# Designing a nanobody against a periplasmic mercury ion-binding protein

The target is the periplasmic mercury ion-binding protein from Pseudomonadota.

Target sequence: MKNLILIMSMFISFGVTAAEKTVTLDVPGMFCPTCPITVKKSLINVDGVKDVKVSLKDKTAIVTYEDEAADVEDLTFATENSGYPSTVRK

Starting nanobody, numbered sequentially along the chain: QVQLVQSGGGLVQAGGSLRLSCAASVRISDDDVMGWYRQAPGKQRELVADILDDGPLIYADSGKGRFTISRDNAKNTVYLQMNRLKPEDTAVYYCHAVFMDDDLSEAWGQGTQVTVSS

Predicted structure:
């Protein structure tokens, strides 16, 4: 007489869907012709950033990012470290 | 690849005037910035002036009041009018553009010598 204990290990895989967010940064120090290039490079190098659209005329950067990998403070820190302090619009 | 083709320049007496032109091979949009840099012997390249579609953004102090930047978007061309030239204005002048496309394409003209004799 033997009791057979079957331990069934259930592996539950939850897919984490990365949520993308888009924010507009005001970058008032972008006066020079090459300023947009520096700002874009500083932002695109942040882990989790997917897209950066810069406008010299509007002095803005529109950033699309994964909110699990980056937050807004990571973005403003990156532009500040490149010499272009920014603030989140609204 | 975007090409900037410069014309103008040359030798001029102090107090004289020159007009530099720079034509782009592609359409210049209202968000694109164009400008002029110069490099004198033994010096670093410096911004002279830049312009958006609604007017000049920056004039460097060295040419302020003597130099005028303008652009004609229909001709894809930027101009630098240089008046009351001084020997200190002697340099190679470069047209420059940054296009507000997805790549932030950057282009430089071939350079033109401006020589101001006393």
């Amino acid at each position: 007489m033997k009791n057979l204990i079957l331990i069934m290990s259930m592996f539950i895989s939850f897919g984490v869907t990365a949520a993308e967010k888009t924010v507009t940064l005001d970058v008032p120090g972008m006066f020079c012709p090459t300023c947009p290039i520096t700002v874009k490079k500083s932002l695109i190098n942040v882990d989790g950033v997917k897209d950066v659209k810069v406008s010299l005329k509007d002095k803005t950067a529109i950033v699309t990012y994964e909110d699990e990998a980056a937050d807004v403070e990571d973005l403003t820190f990156a532009t500040e470290n490149s010499g272009y302090p920014s603030t989140v619009r609204k | 690849q975007v090409q900037l083709v410069q014309s103008g320049g040359g030798l001029v007496q102090a107090g004289g005037s020159l007009r530099l032109s720079c034509a782009a091979s592609v359409r210049i949009s209202d968000d694109d910035v164009m400008g002029w840099y110069r490099q004198a012997p033994g010096k670093q390249r410096e911004l002279v002036a830049d312009i958006l579609d609604d007017g000049p953004l920056i004039y460097a102090d060295s040419g302020k009041g003597r130099f005028t930047i303008s652009r004609d978007n229909a001709k894809n061309t930027v101009y630098l009018q240089m008046n009351r030239l001084k020997p200190e204005d002697t340099a190679v002048y470069y047209c420059h553009a940054v296009f507000m496309d997805d790549d932030l394409s950057e282009a430089w003209g071939q350079g033109t010598q401006v020589t101001v004799s006393s």

Every structure and binding outcome here is a computational prediction, and none comes from an experiment.

## Around the target's Ser55 and Leu56

What does Asp31Arg/Met100Glu do, when the binder's Asp31 (CDR1) only grazes target Ser55 and Lys57, and its Met100 (CDR3) rests on target Pro36 and Leu56? The variant is expected to be a much stronger binder and becomes the parent. Both new side chains hydrogen-bond to target Ser55, and Arg31 also lies along target Lys57 and forms a salt bridge with target Asp58. Long polar side chains seem to suit this stretch, though the credit cannot be divided.

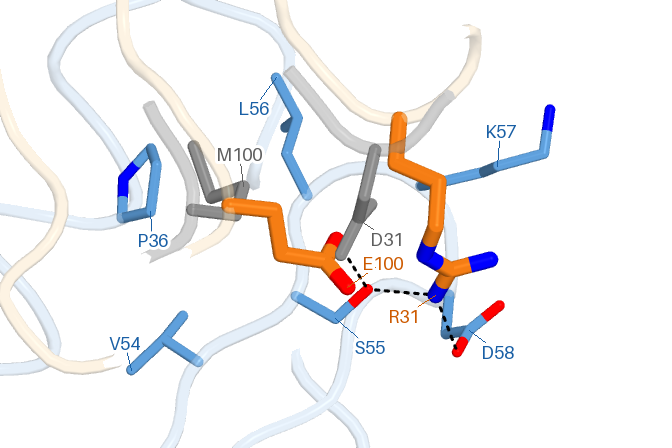
Met100Glu and Asp31Arg near target Ser55, Lys57 and Asp58, with old side chains gray, new ones orange and target residues blue. Dashes in these pictures mark polar contacts in a single prediction; a bond that most other predictions lack is treated as absent in the text.

How about Asp53Gly/Leu57Phe/Asp101Asn? In the parent, Leu57 (CDR2) touches target Phe31 and Leu56, while neither aspartate holds a steady contact. We expect a stronger binder, and all three mutations are kept. Phe57 adds target Cys32, so its broad ring may cover this hydrophobic patch better. Other shifts could matter too: the binder's Asp30 and Asp103 gain salt bridges to target Lys57 and Lys40, while its Asp50 and Ile58 lose contacts.

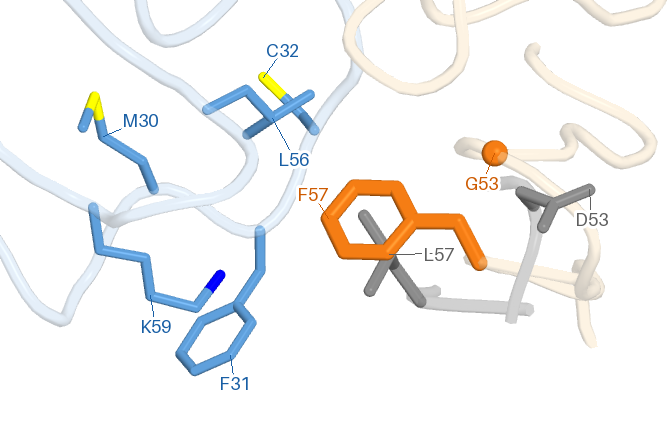
Leu57Phe and Asp53Gly, with target Phe31, Cys32 and Leu56.

What follows from Val33Ser/Gly55Glu, where Val33 (CDR1) sits against target Pro33 and Leu56, and Gly55 (CDR2) has no steady partner? Stronger binding is predicted, making this the new parent. Ser33 only brushes target Pro33 and Glu55 makes no lasting contact, but the binder's Asp50 now meets target Pro33, and its Ile58 meets target Cys32 and Pro33. The small serine may let CDR2 settle closer.

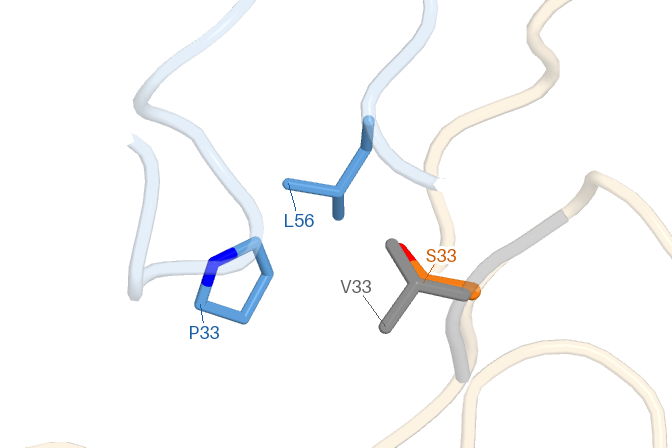
Val33Ser beside target Pro33 and Leu56.

## The target's Phe31 loop and its neighbors

Where does Arg31Asp/Phe57Leu/Glu100Asp lead? It alters the arginine bridging to target Asp58, the ring on target Phe31, Cys32 and Leu56, and the glutamate bonded to target Ser55. A much weaker binder is expected, so the parent stays. No reliable bound arrangement emerges, though reversing a charge and shortening side chains could plausibly undo all these interactions.

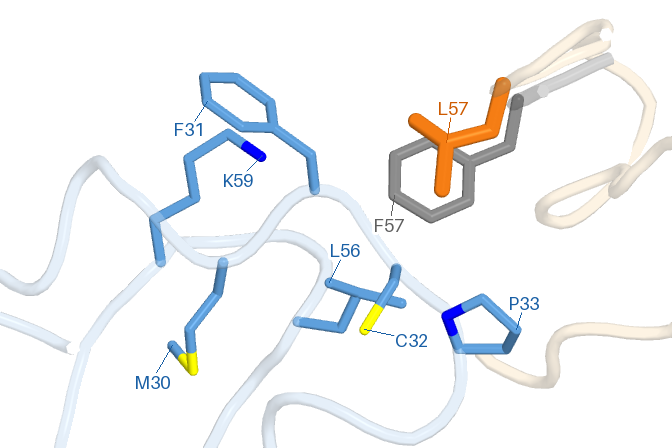
Phe57Leu near target Phe31, Cys32 and Leu56.

And Asp30Trp/Phe57Val/Glu106Asp, which changes that ring along with Asp30 (CDR1), paired with target Lys57, and Glu106 (CDR3), resting on target Ile37? Predicted binding falls far below the parent's, and the placement is uncertain. Tryptophan cannot form the salt bridge, and valine offers much less surface than phenylalanine, so either may contribute.

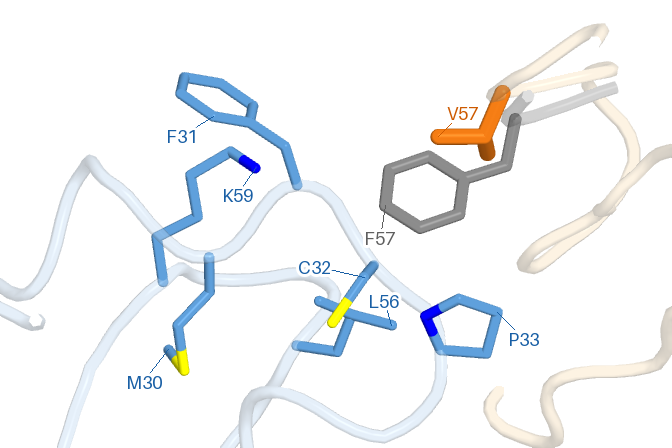
Phe57Val laid onto the parent's pose, near target Phe31, Cys32 and Leu56.

What about Phe57Tyr/Glu100Gly, which adds a hydroxyl to the ring on the target's Phe31 patch and removes the side chain bonded to target Ser55? This is expected to be a much weaker binder. Tyr57 hydrogen-bonds to target Lys59 and the Phe31 backbone, but both it and the binder's Ile58 leave target Cys32, and Gly100 holds nothing steadily. The new bonds apparently do not repay those losses.

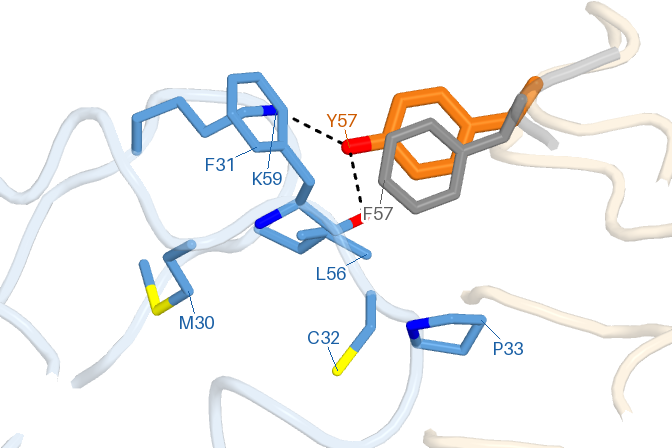
Phe57Tyr with target Phe31, Cys32, Leu56 and Lys59.

## The target's helix and the Ser55 stretch

How does Arg31Thr/Leu104Ile fare, given that Arg31 engages target Ser55, Lys57 and Asp58, and Leu104 (CDR3) lies on target Pro36, Ile37 and Lys40? The prediction is for much weaker binding. Ile104 keeps those partners and adds target Val54, whereas Thr31 has no steady contact and the binder's Glu100 trades its Ser55 bond for the target's Leu56 backbone. Losing the arginine looks the likelier cause.

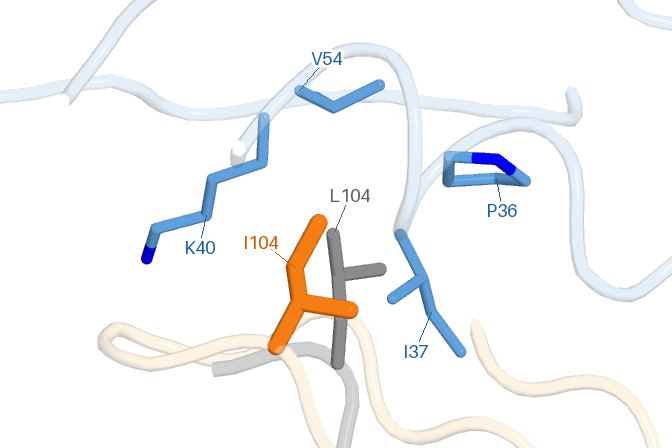
Leu104Ile against target Pro36, Ile37, Lys40 and Val54.

Suppose we make Gly53Asp/Phe57Leu/Glu100Met: what comes of restoring the starting residues at a glycine with no steady partner, the ring on target Phe31 and the glutamate on target Ser55? We expect a much weaker binder, with no trustworthy pose. Methionine cannot match glutamate's hydrogen bonding and leucine is smaller than the ring, but the effects cannot be separated.

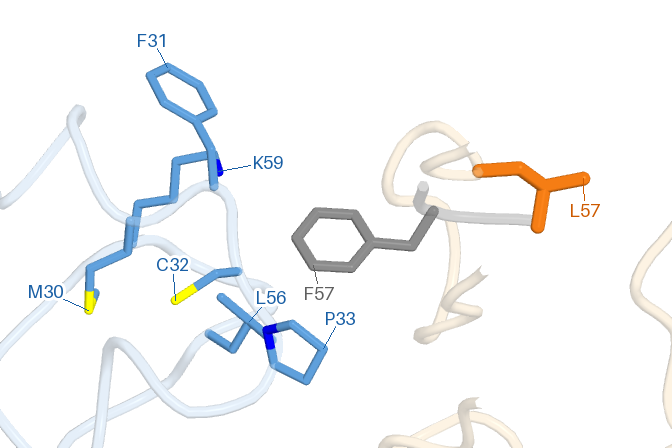
Phe57Leu laid onto the parent's pose, near target Phe31, Cys32 and Leu56.

## Around the target's Pro33

What happens with Ser33Leu/Asp50Glu/Ile58Leu? Ser33 skims target Pro33, Asp50 (CDR2) leans on it, and Ile58 (CDR2) touches both it and target Cys32. The variant is predicted to bind much more weakly. All the new residues contact Pro33, and Leu33 reaches target Leu56, but Leu58 misses Cys32. Extra bulk may crowd the proline, though the contacts alone hardly explain so large a drop.

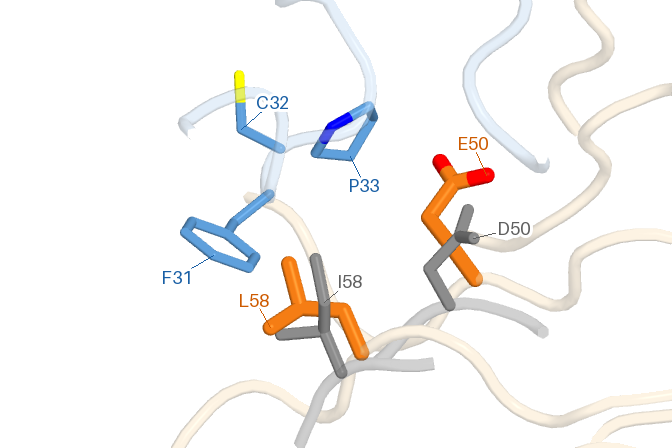
Ile58Leu and Asp50Glu around target Phe31, Cys32 and Pro33.

What of Ser33Asp/Ile58Val, involving the same light touch on target Pro33 and the isoleucine over target Cys32 and Pro33? Expected binding is far weaker than the parent's, and the model cannot place the binder with confidence. A charge beside a nonpolar proline may be costly, and valine may fall short of the loop.

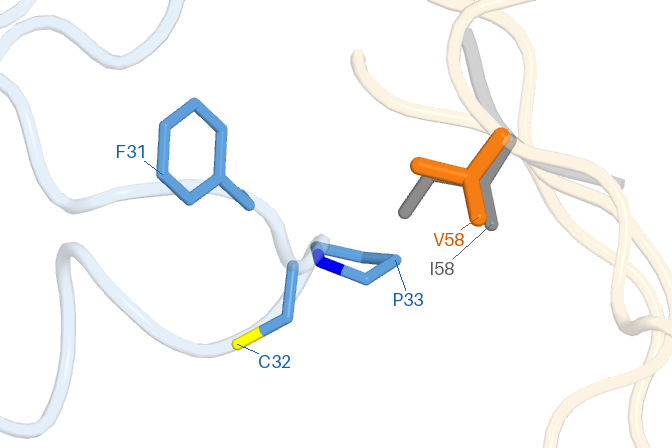
Ile58Val laid onto the parent's pose, beside target Phe31, Cys32 and Pro33.

How would Ser33Asn/Phe57Ile/Leu104Lys behave, changing the serine by target Pro33, the ring on target Phe31 and the leucine on the target's helix? A much weaker binder is predicted, again without a dependable pose. Lys104 would bring positive charge to a largely nonpolar surface beside target Lys40, a plausible penalty on top of losing the ring.

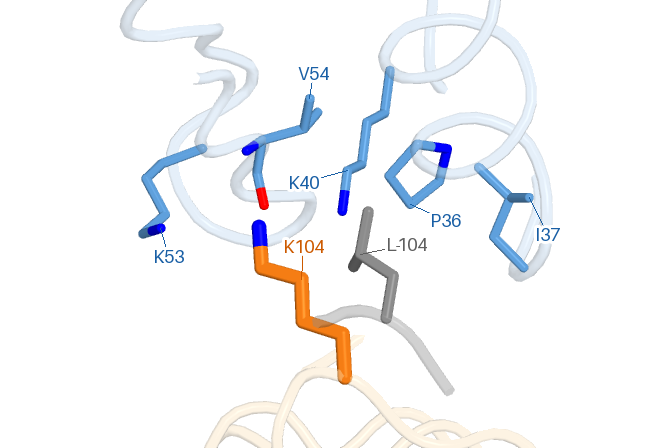
Leu104Lys laid onto the parent's pose, near target Pro36, Ile37 and Lys40.

## The binder's CDR2 and CDR3

What is the effect of Leu52Asn/Val98Tyr/Glu100Asn? Leu52 (CDR2) lies against target Leu56 and Lys57, Val98 (CDR3) against target Ile37, and Glu100 bonds to target Ser55. The variant is expected to be a much weaker binder, and its position is unresolved. Asparagine may be too polar at 52 or too short at 100, and tyrosine too bulky at 98.

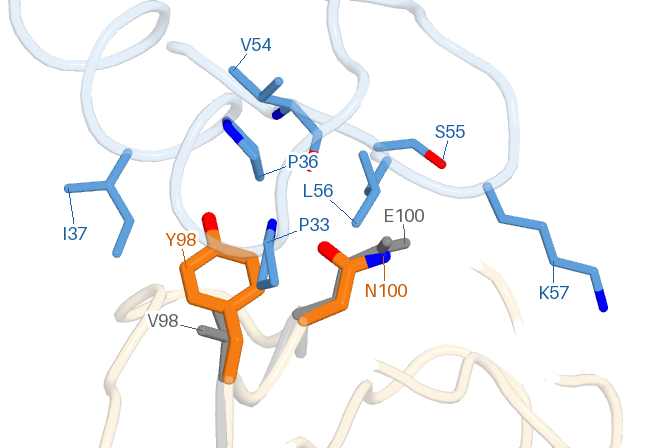
Glu100Asn and Val98Tyr laid onto the parent's pose, near target Pro33, Ile37 and Ser55.

Where does Asp30Leu/Asp50Pro/Phe57Leu land, when the old residues meet target Lys57, Pro33 and the Phe31 patch, respectively? It is expected to be a weaker binder, so the parent remains. Pro50 still touches target Pro33, but Leu30 merely grazes target Lys57 and Leu57 scarcely reaches target Phe31. The missing salt bridge and thinner hydrophobic cover probably outweigh new Pro33 contacts from the binder's Ser33 and Val98.

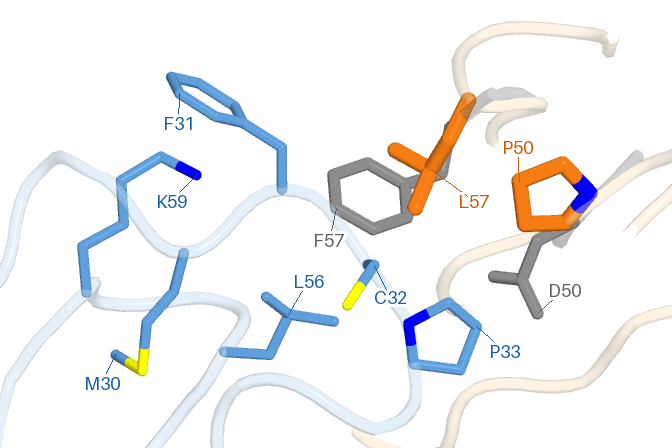
Phe57Leu and Asp50Pro with target Phe31, Cys32, Pro33 and Leu56.

What does CDR3 make of Val98Phe/Asp103Pro, with Val98 on target Ile37 and Asp103 paired with target Lys40? Predicted binding is much weaker. The binder adopts a different pose, in which Phe98 touches target Thr34 and Ile37, and Pro103 has no steady partner. The ring may not fit the valine's space, while proline removes the charge and may reshape the loop.

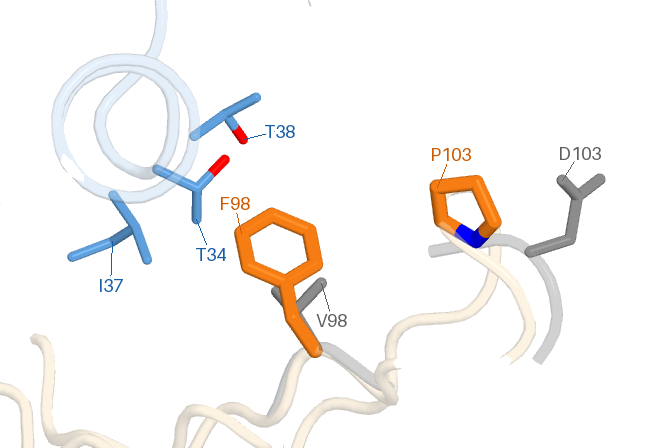
Val98Phe and Asp103Pro, with the old binder laid onto the new pose, near target Thr34, Ile37 and Thr38.

And if we try Asp50Tyr/Ile58Asp/Asp103Tyr, replacing the residues on target Pro33, on target Cys32 and Pro33, and on target Lys40? We expect a much weaker binder. Tyr50 keeps Pro33, but the binder's Asp58 only skims target Phe31, and Tyr103 only skims Lys40. The binder's Asp102 gains bonds to target Lys40 and Lys53, apparently too little to offset the lost packing and the former salt bridge.

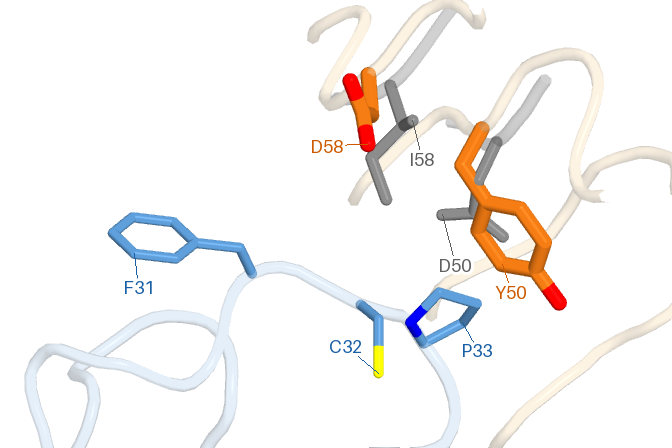
Asp50Tyr and Ile58Asp around target Phe31, Cys32 and Pro33.

## Binder positions 31 and 57

What results from Arg31Pro/Phe57Ile, which replaces the arginine on target Ser55, Lys57 and Asp58 and the ring on target Phe31, Cys32 and Leu56? Much weaker binding is predicted. Pro31 makes no steady contact and Ile57 just brushes target Leu56. The binder's Asp30 loses its salt bridge, and its Glu100 swaps the Ser55 bond for other contacts. Both patches seem to have loosened.

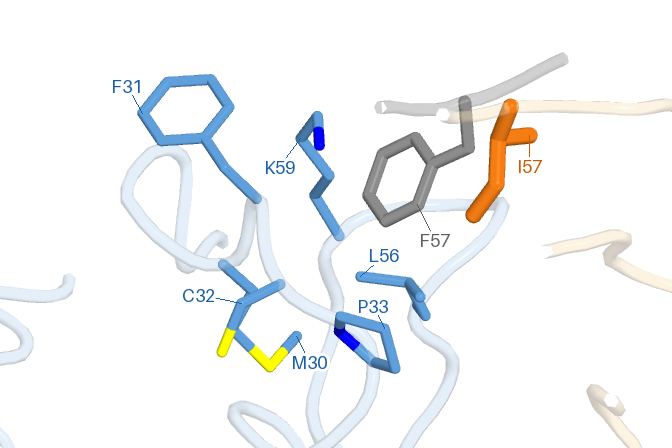
Phe57Ile near target Phe31, Cys32 and Leu56.

How does Arg31Asp/Phe57Leu compare, changing the same arginine by target Asp58 and the same ring on target Phe31? It is expected to be a weaker binder than the parent. Asp31 takes over the salt bridge to target Lys57 from Asp30, which may soften the loss, but no longer engages target Ser55 or Asp58. Leu57 slides onto target Cys32 and Pro33, and Glu100 bonds to the target's Leu56 backbone instead of Ser55. The earlier variant that also carried Glu100Asp fared much worse than its parent, suggesting that glutamate's extra length matters in this background.

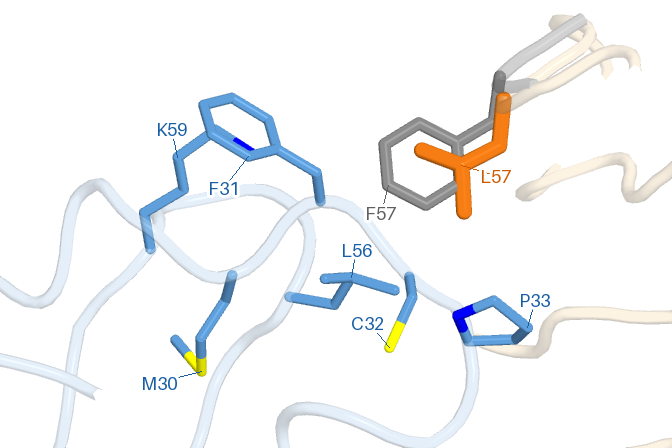
Phe57Leu with target Phe31, Cys32, Pro33 and Leu56.

## What this target wants from a binder

The best design carries Asp31Arg/Val33Ser/Asp53Gly/Gly55Glu/Leu57Phe/Met100Glu/Asp101Asn. It is expected to be a much stronger binder than the starting nanobody, and its interface is modelled with confidence.

Final sequence: QVQLVQSGGGLVQAGGSLRLSCAASVRISDRDSMGWYRQAPGKQRELVADILGDEPFIYADSGKGRFTISRDNAKNTVYLQMNRLKPEDTAVYYCHAVFENDDLSEAWGQGTQVTVSS

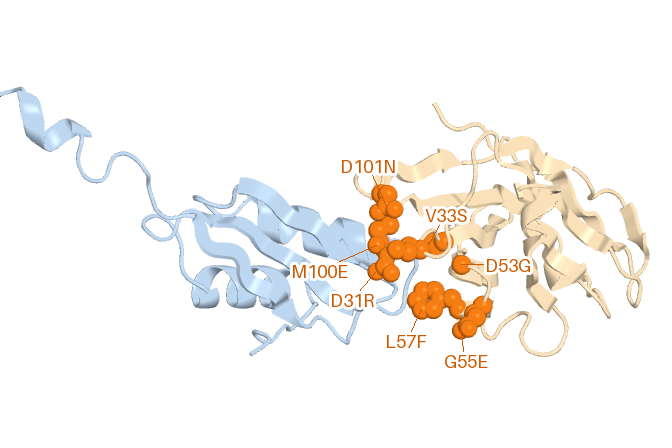
The final complex, with the target pale blue, the binder pale orange and side chains that differ from the start as orange spheres.

The predictions favor long polar side chains at the target's Ser55–Asp58 stretch: binder Arg31 reaching Ser55 and Asp58, and binder Glu100 bonding to Ser55. They also favor acidic residues at binder positions 30 and 103, facing target Lys57 and Lys40.

The nonpolar surfaces appear to need a close fit. The binder's Phe57 and Ile58 cover the target's Phe31–Pro33 loop, its Leu47 and Asp50 flank target Pro33, and a small serine at 33 seems to leave them room. Binder Leu52 lies on target Leu56 and Lys57, while binder Val98, Leu104 and Glu106 meet the helix around target Ile37.

The predictions argue against giving up Arg31, Phe57 or Glu100, enlarging the binder's residues at 33 or 98, and putting charge at its positions 58 or 104. Because the mutations came in groups, these preferences are mostly inferred from combinations, and none is established for a residue on its own.